Engineer: The target is an archaeal N-acetyltransferase domain-containing protein.

Target sequence: MFTWCTAQSPAAWSEAWAEAACELFLSQTGESYTPRSLASLPVPTWNGNLMLLEHGPEEAVSTVGPQRLRGLLWTTPFKDVELRVVAFAVHGQLQGQGLGSKGWEMAIRAGKDEGLSGVRLEVRANNTGAIRFYERRGLKAEGHLHDYYTDGVGLLMRGPMPDDPPWEG

Starting minibinder: MDEIEEFVEKLRNGDEEEVVKEFLKKSGYTPEEIVKKAKKQFGELQAKFIYYAIEKVFPDFKPF

Modelled complex:
């Protein structure tokens, strides 16, 4: 089973959890980090920061160790207006199973609960799969960020928070 | 300690706007230089957070 859980700030992680996150980023994005460099990131502990954990059907998700880390979704509020998606990685063998959509919906809910009205992120312009994922969720390209990424042009994407369905109102 | 490393540490522990303004004044670096140095030294995620912090102080900032 796979469950998205609220994650602590990487500043509070054990070295073993930081190492697992480094391996996830390397395998899914090609970006190399150290445990110390991840621990220095100003990612807050809040409901919009999530980790994807693999666990057994009768295994409490709170008991699994870092070897079960399968994804990270890091977001942060910006100027009390926008949810910024900083990092979004899911293990490649799990992609296409709706796990990304579920994590996204949880982060969006967290942002709406904080009163944020929009979503913003940067993505590599050659990452057509991610761009399509974000476009389906209402984000649009608003500009290019030349030299923003080491290996290519960045794309600034932005969109409104989705409205709640009327019957949930 | 490297001055960029110190800046990153201060951003983690302090008011982003105050830390950014102080570092720009003390270092003499442009915002673009800071983002590029952080990217090279700490990787793209740290550079992204630094870009965000600078944009709070300078809303029209485009690092590239």
């Amino acid at each position: 089973m796979f469950t998205w859980c609220t994650a602590q700030s990487p500043a509070a992680w054990s070295e073993a959890w930081a190492e697992a996150a480094c391996e996830l980023f390397l395998s899914q994005t090609g970006e190399s980090y150290t445990p110390r460099s991840l621990a220095s990131l100003p990612v807050p502990t809040w409901n919009g920061n999530l980790m994807l954990l693999e666990h057994g059907p009768e295994e409490a998700v709170s008991t699994v160790g870092p070897q079960r880390l399968r994804g990270l979704l890091w977001t942060t509020p910006f100027k009390d207006v926008e949810l910024r998606v900083v990092a979004f990685a899911v293990h490649g063998q799990l992609q296409g199973q709706g796990l990304g959509s579920k994590g996204w919906e949880m982060a969006i809910r967290a942002g709406k609960d904080e009163g944020l009205s929009g979503v913003r992120l940067e993505v590599r312009a050659n990452n057509t799969g991610a761009i399509r994922f974000y476009e389906r969720r209402g984000l649009k390209a608003e500009g290019h960020l030349h030299d923003y990424y080491t290996d290519g042009v960045g794309l600034l994407m932005r969109g409104p928070m989705p409205d709640d369905p009327p019957w949930e109102g | 300690m490297d001055e960029i490393e110190e800046f990153v540490e201060k951003l983690r522990n302090g008011d982003e706007e105050e830390v950014v303004k102080e570092f720009l004044k003390k270092s003499g670096y442009t915002p673009e230089e800071i983002v590029k140095k952080a990217k090279k030294q700490f990787g793209e995620l740290q550079a992204k957070f630094i870009y965000y912090a600078i944009e709070k102080v300078f809303p029209d900032f485009k690092p590239f």

All structures and binding effects here are predictions from modelled interfaces, not measurements.

The first round gives the binder p.Leu45Trp and p.Tyr51Phe, both in helix 4. Leu45 sits against target Phe25, Tyr33, Leu41 and Val86, while Tyr51 hydrogen-bonds to target Arg120 and touches Tyr148. Can this variant out-bind the starting design?

Analyst: No, it is predicted to fall short, so the start remains the incumbent. No reliable bound arrangement emerges. Tryptophan may be too bulky for the leucine's hydrophobic site, but this round alone cannot separate the mutations.

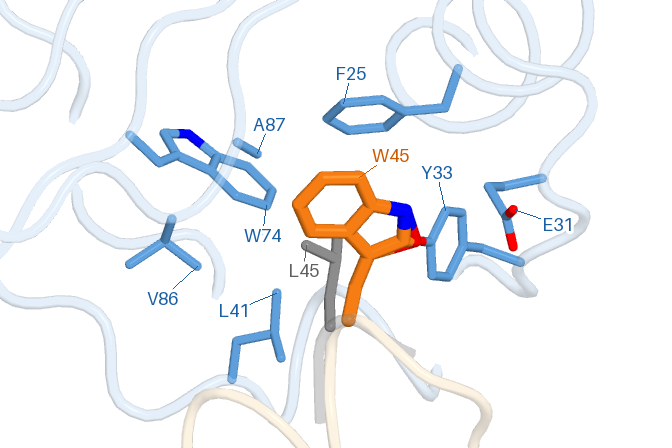
The p.Leu45Trp site, with the old side chain in gray, the new in orange, and target residues including Phe25, Tyr33, Leu41 and Val86 in blue. In every panel, a dashed line is a polar contact in that particular model; the discussion ignores those that don't recur across predictions.

Engineer: Next come p.Arg12Val in helix 1 and p.Glu44Thr, p.Leu45Phe and p.Tyr51Glu in helix 4. Arg12 touches target Ser40, and Glu44 pairs with target Arg124 but lies near the like charges of Glu31 and Asp151. Is this a stronger binder than the incumbent, or a weaker one?

Analyst: Neither; its predicted binding is equivalent, and the incumbent stays. Val12 touches target Ser40 and Pro42, Thr44 hydrogen-bonds to target Glu31, Phe45 occupies the hydrophobic site, and Glu51 pairs with target Arg84. Binder Tyr52 loses its hydrogen bond to target Glu122. The gains and losses may cancel.

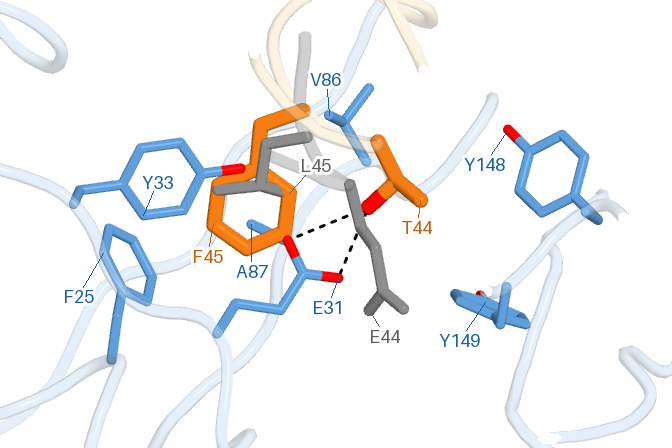
The p.Leu45Phe and p.Glu44Thr sites, with target Phe25, Glu31, Tyr33 and Tyr149.

Engineer: Now p.Tyr51Phe comes alone, removing the hydroxyl that bonds to target Arg120. Say what it does to the interaction.

Analyst: Nothing notable; the modelled interaction holds, and the mutation is not kept. Phe51 rests against target Glu122 and Tyr148. The hydroxyl seems dispensable, which points to tryptophan as the likelier problem in the first round.

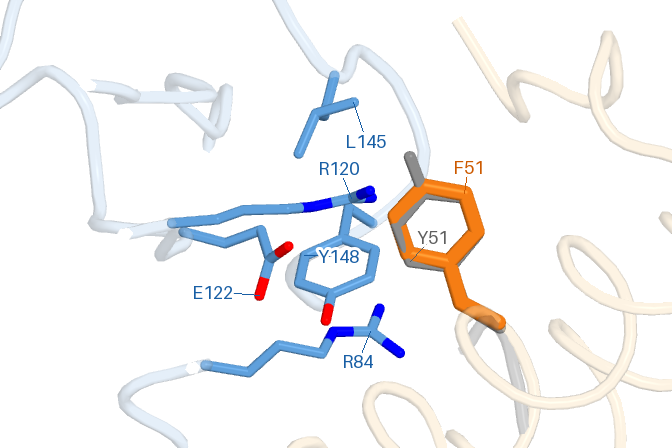
The p.Tyr51Phe site, with target Arg120, Glu122 and Tyr148.

Engineer: Take p.Leu45Tyr and p.Lys48Ile in helix 4, with p.Pro63Thr and p.Phe64Tyr in the tail. Leu45 fills the hydrophobic site, and Lys48 hydrogen-bonds to the backbone of target Val86. Pro63 has no steady partner, while Phe64 touches target Leu145, Asp147 and Tyr148. Is this variant worse at binding than the incumbent?

Analyst: Yes, it is predicted to be far worse, and is dropped. Its placement on the target is uncertain. Burying a hydroxyl at position 45 or removing the lysine's hydrogen bond could be costly, but neither change is isolated.

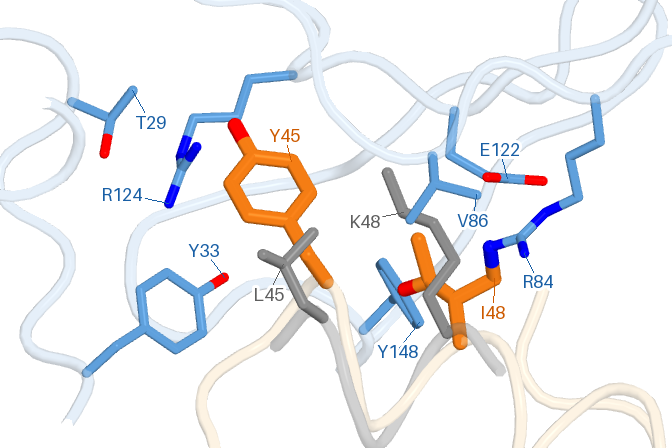
The p.Leu45Tyr and p.Lys48Ile sites, with target Tyr33, Val86, Glu122 and Tyr148.

Engineer: In helix 4, Gln46 hydrogen-bonds to target Ser40 and touches Leu41. Can the p.Gln46Val variant out-bind the incumbent?

Analyst: No, it falls short in the prediction and is set aside. There is no dependable complex to inspect, but valine's short side chain cannot hydrogen-bond, so glutamine's polar reach probably matters.

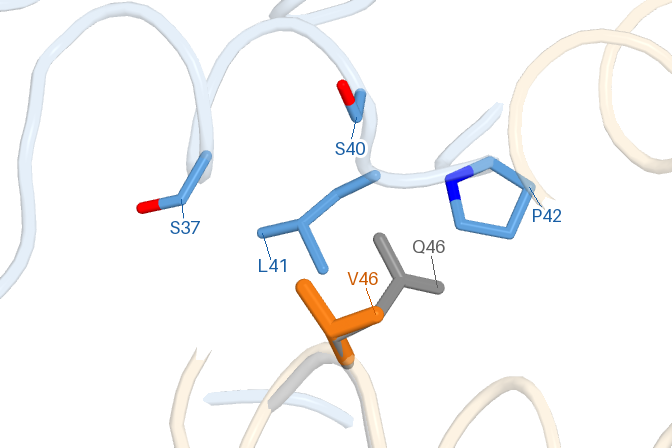
The p.Gln46Val site, with target Ser37, Ser40, Leu41 and Pro42.

Engineer: In the tail, p.Phe64Asp replaces the ring lying against target Leu145, Asp147 and Tyr148. Which describes the variant better, stronger or weaker?

Analyst: Neither; it is expected to bind equivalently, so Phe64 stays. Asp64 touches target His146 instead. The terminal ring's packing apparently contributes little.

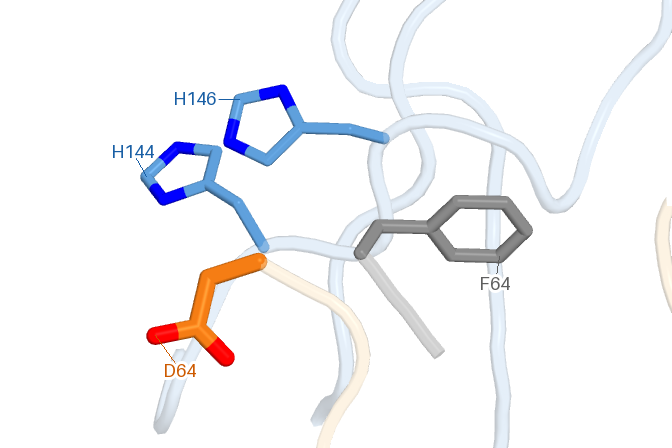
The p.Phe64Asp site, with the old binder laid onto the new pose beside target His144 and His146.

Engineer: Glu55 in helix 4 forms salt bridges with target Arg84 and Arg120. What does p.Glu55Gln do to the interaction?

Analyst: Little; predicted binding holds, and the incumbent is unchanged. Gln55 hydrogen-bonds to target Arg84 and leans on Phe78, suggesting that a neutral polar group can stand in for the charge.

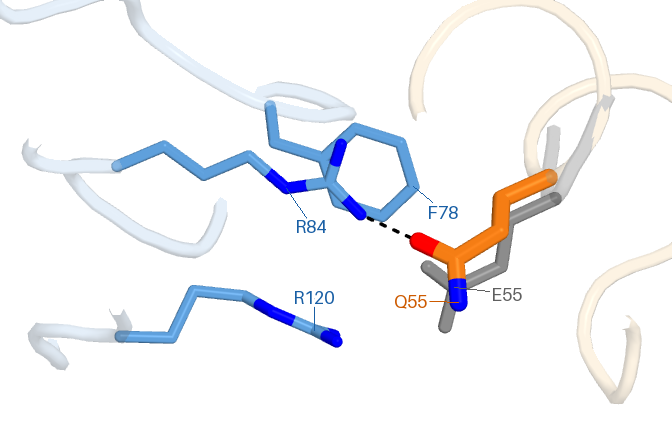
The p.Glu55Gln site, with target Phe78, Arg84 and Arg120.

Engineer: Phe42 in helix 3 only grazes target Tyr33. Is the p.Phe42Tyr variant worse at binding than the incumbent?

Analyst: No, it is computed to be equivalent, and is not adopted. Tyr42 just brushes target Tyr33, Ser37 and Ser40, so the added hydroxyl seems to find no firm partner.

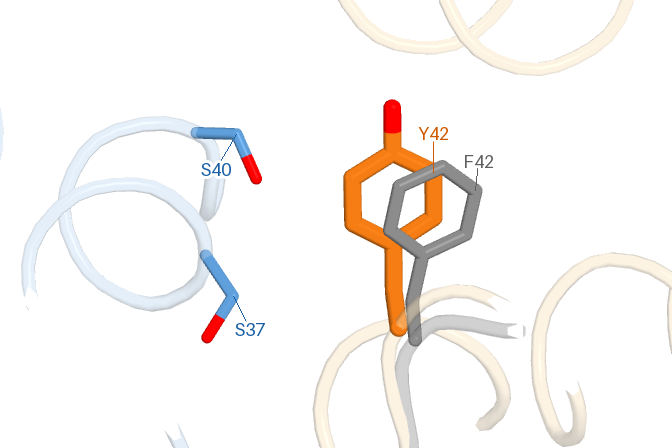
The p.Phe42Tyr site, with target Ser37 and Ser40.

Engineer: Lys56 in helix 4 lies against target Phe78 and Lys79. Can the p.Lys56Gln variant out-bind the incumbent?

Analyst: No, the prediction is a tie, and Lys56 remains. Gln56 keeps those neighbours and adds a backbone hydrogen bond to target Lys79. Packing here probably does not depend on a positive charge.

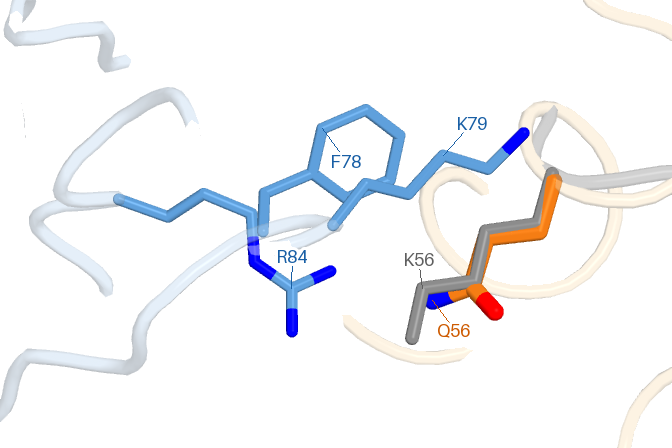
The p.Lys56Gln site, with target Phe78, Lys79 and Arg84.

Engineer: Val35 in helix 3 makes no lasting contact with the target. Does p.Val35Arg give a stronger binder or a weaker one?

Analyst: A stronger one, by prediction, and it becomes the incumbent. Arg35 hydrogen-bonds to the backbone of target Asp147, and binder Pro63 now meets target Tyr148. Arginine's length likely lets it reach a loop that valine cannot.

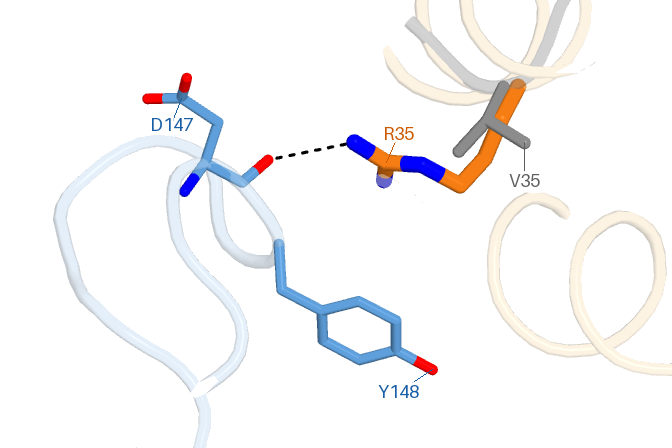
The p.Val35Arg site, with target Asp147 and Tyr148.

Engineer: In this incumbent, Lys48 of helix 4 bonds to the backbone of target Val86 and lies against Tyr148 and Tyr149. Say what p.Lys48Met does to the interaction.

Analyst: It greatly loosens the predicted interaction, so Lys48 stays. The variant has no trustworthy docked position. Methionine offers similar length without the charged amine, which suggests that the amine is important and packing alone is insufficient.

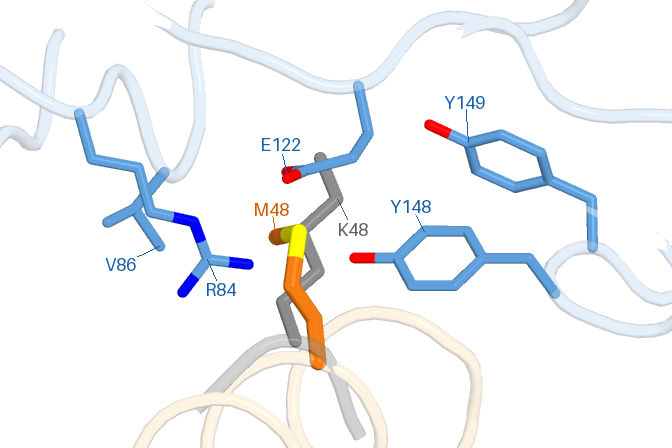
The p.Lys48Met site, with target Val86, Glu122, Tyr148 and Tyr149.

Engineer: Now consider p.Glu5Ser, p.Leu45Phe, p.Lys56Met and p.Pro63Thr. Glu5 in helix 1 forms a salt bridge with target Arg36, Leu45 fills the hydrophobic site, Lys56 touches target Phe78, and Pro63 touches target Tyr148. Does this variant bind worse than the incumbent?

Analyst: Yes, it is expected to bind far worse, and is discarded. No convincing binding mode appears. Phe45 is tolerated among different mutations in the second round, so it cannot simply take the blame; losing the salt bridge may contribute.

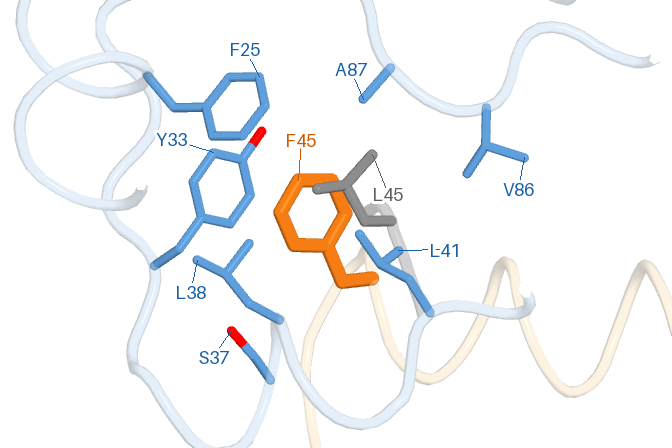
The p.Leu45Phe site, with target Phe25, Tyr33, Leu41 and Val86.

Engineer: The next round pairs p.Lys39Arg with p.Glu55Gln. Lys39 in helix 3 hydrogen-bonds to the backbones of target Asp147 and Tyr148, while Glu55 pairs with target Arg84 and Arg120. Can this variant out-bind the incumbent?

Analyst: Yes, by a large predicted margin, and both mutations carry forward. Arg39 keeps those backbone bonds, adds another to target Tyr149, and forms a salt bridge with Asp147. Gln55 hydrogen-bonds to target Arg84. Since p.Glu55Gln alone ties on the starting design, arginine's broad, hydrogen-donating tip is the likelier cause, although the mutations may cooperate.

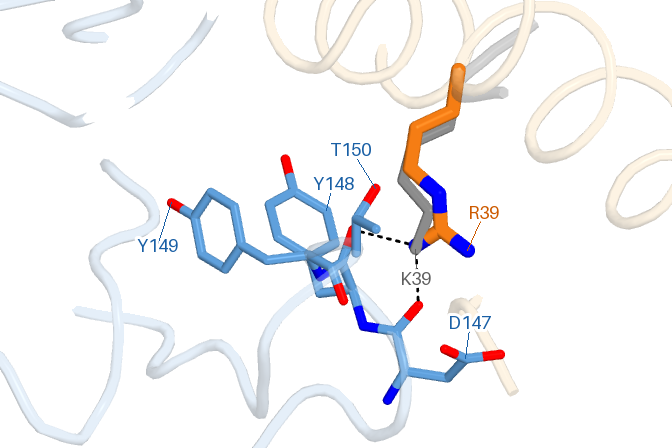
The p.Lys39Arg site, with target Asp147, Tyr148, Tyr149 and Thr150.

Engineer: Onto that design go p.Glu5Ser, p.Leu45Phe, p.Tyr52Phe and p.Phe64Tyr. Glu5 still pairs with target Arg36, and Leu45 now also touches target Trp74 and Ala87. Tyr52 in helix 4 contacts target Thr76, Phe78 and Arg84 and hydrogen-bonds to Glu122, while Phe64 skims target His146. Is the result stronger or weaker?

Analyst: Much weaker in the prediction, so the incumbent stands. The new contacts cannot be assigned reliably. This set shares p.Glu5Ser and p.Leu45Phe with the twelfth round, casting suspicion on that pair without isolating either.

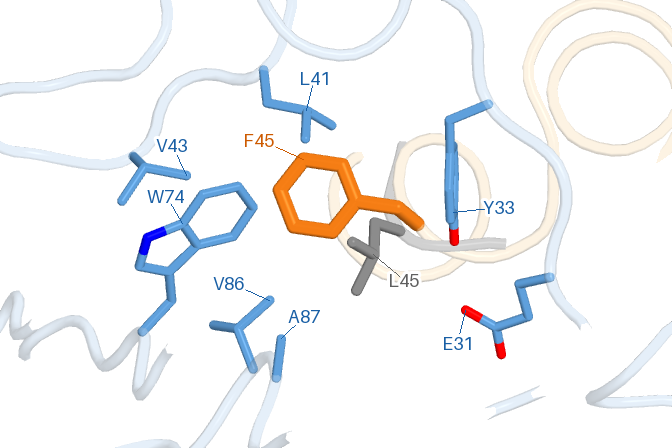
The p.Leu45Phe site, with the variant laid onto the earlier design's pose near target Tyr33, Leu41, Trp74 and Val86.

Engineer: Next are p.Asn13Lys, p.Glu16Gln, p.Glu32Asn and p.Tyr52Ile, in helices 1 to 4 respectively. Asn13 and Glu16 lack steady target contacts, Glu32 sits near the like charge of target Asp147, and Tyr52 retains the contacts just described. Say what these do to the interaction.

Analyst: They tighten the modelled interaction, and all enter the incumbent. Lys13 has no regular partner, Gln16 brushes target Pro42, Asn32 grazes target Asp147, and Ile52 rests on target Phe78 and Arg84. Binder Glu17 gains a salt bridge with target Lys79. Relieving repulsion near target Asp147 is a plausible benefit, but no single mutation can be credited.

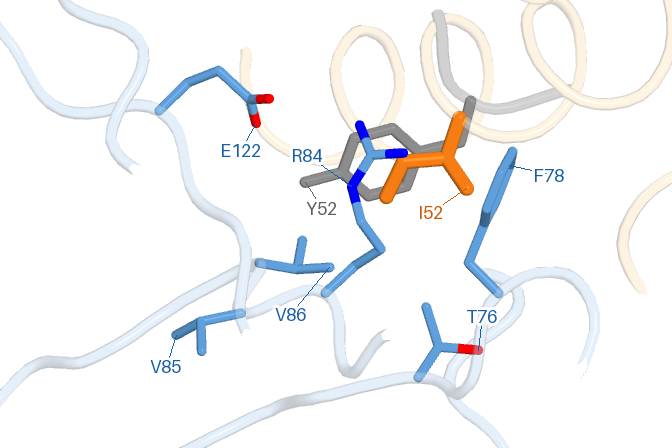
The p.Tyr52Ile site, with target Thr76, Phe78, Arg84 and Glu122.

Engineer: In helix 3, p.Arg35Gln and p.Arg39Lys replace arginines that each form a salt bridge with target Asp147 and bond to its backbone and that of Tyr148. Arg39 also bonds to target Thr150. Is this variant worse at binding than the incumbent?

Analyst: Yes, its predicted binding is far worse, so both arginines stay. Gln35 scarcely reaches target Tyr148, and Lys39 keeps only the backbone bonds. The salt bridges to target Asp147 disappear, including that from binder Lys36, supporting the idea that the arginines anchor this loop.

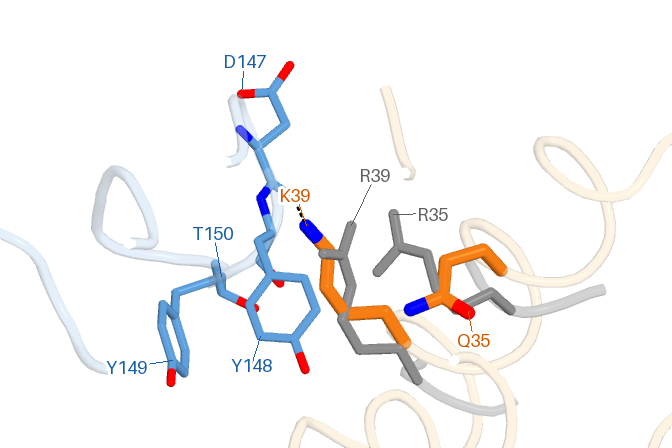
The p.Arg39Lys and p.Arg35Gln sites, with target Asp147, Tyr148, Tyr149 and Thr150.

Engineer: Which design is best overall?

Analyst: The one carrying p.Asn13Lys, p.Glu16Gln, p.Glu32Asn, p.Val35Arg, p.Lys39Arg, p.Tyr52Ile and p.Glu55Gln. It is predicted to bind far better than the start, with a confidently modelled interface.

Final sequence: MDEIEEFVEKLRKGDQEEVVKEFLKKSGYTPNEIRKKARKQFGELQAKFIYIAIQKVFPDFKPF

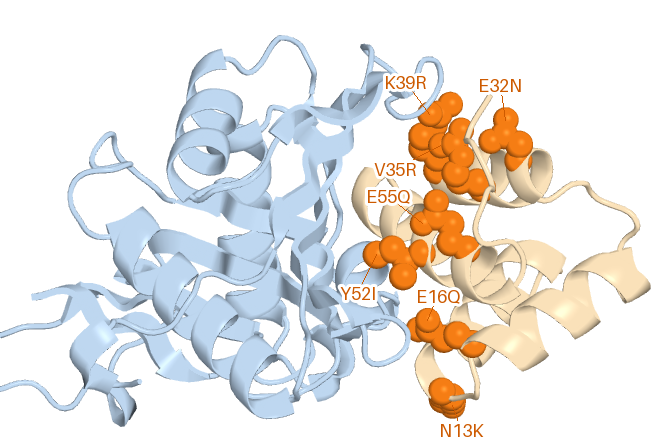
The whole final complex, with the target in pale blue, the binder in pale orange, and side chains that differ from the start as orange spheres.

Engineer: What does this target want from a binder?

Analyst: In helix 4, the predictions favor leucine at 45 for the hydrophobic site around target Phe25, Tyr33, Leu41 and Val86, with binder Phe49 packed alongside, though that position is never varied. They also favor lysine at 48 to bond with the backbone of target Val86, and glutamine at 46 to reach target Ser40. In helix 3, they favor arginines at 35 and 39 facing the target loop from Asp147 to Thr150, and possibly a neutral residue at 32.

Binder positions 42, 51, 55, 56 and 64 tolerate the single mutations tried, and isoleucine at 52 is accommodated among other changes. The predictions argue against hydrophobic replacements at 46 or 48 and against giving up the arginine pair. They also suggest caution with aromatic rings at 45 and with removing the acid at 5 that pairs with target Arg36, though those changes appear only in combinations.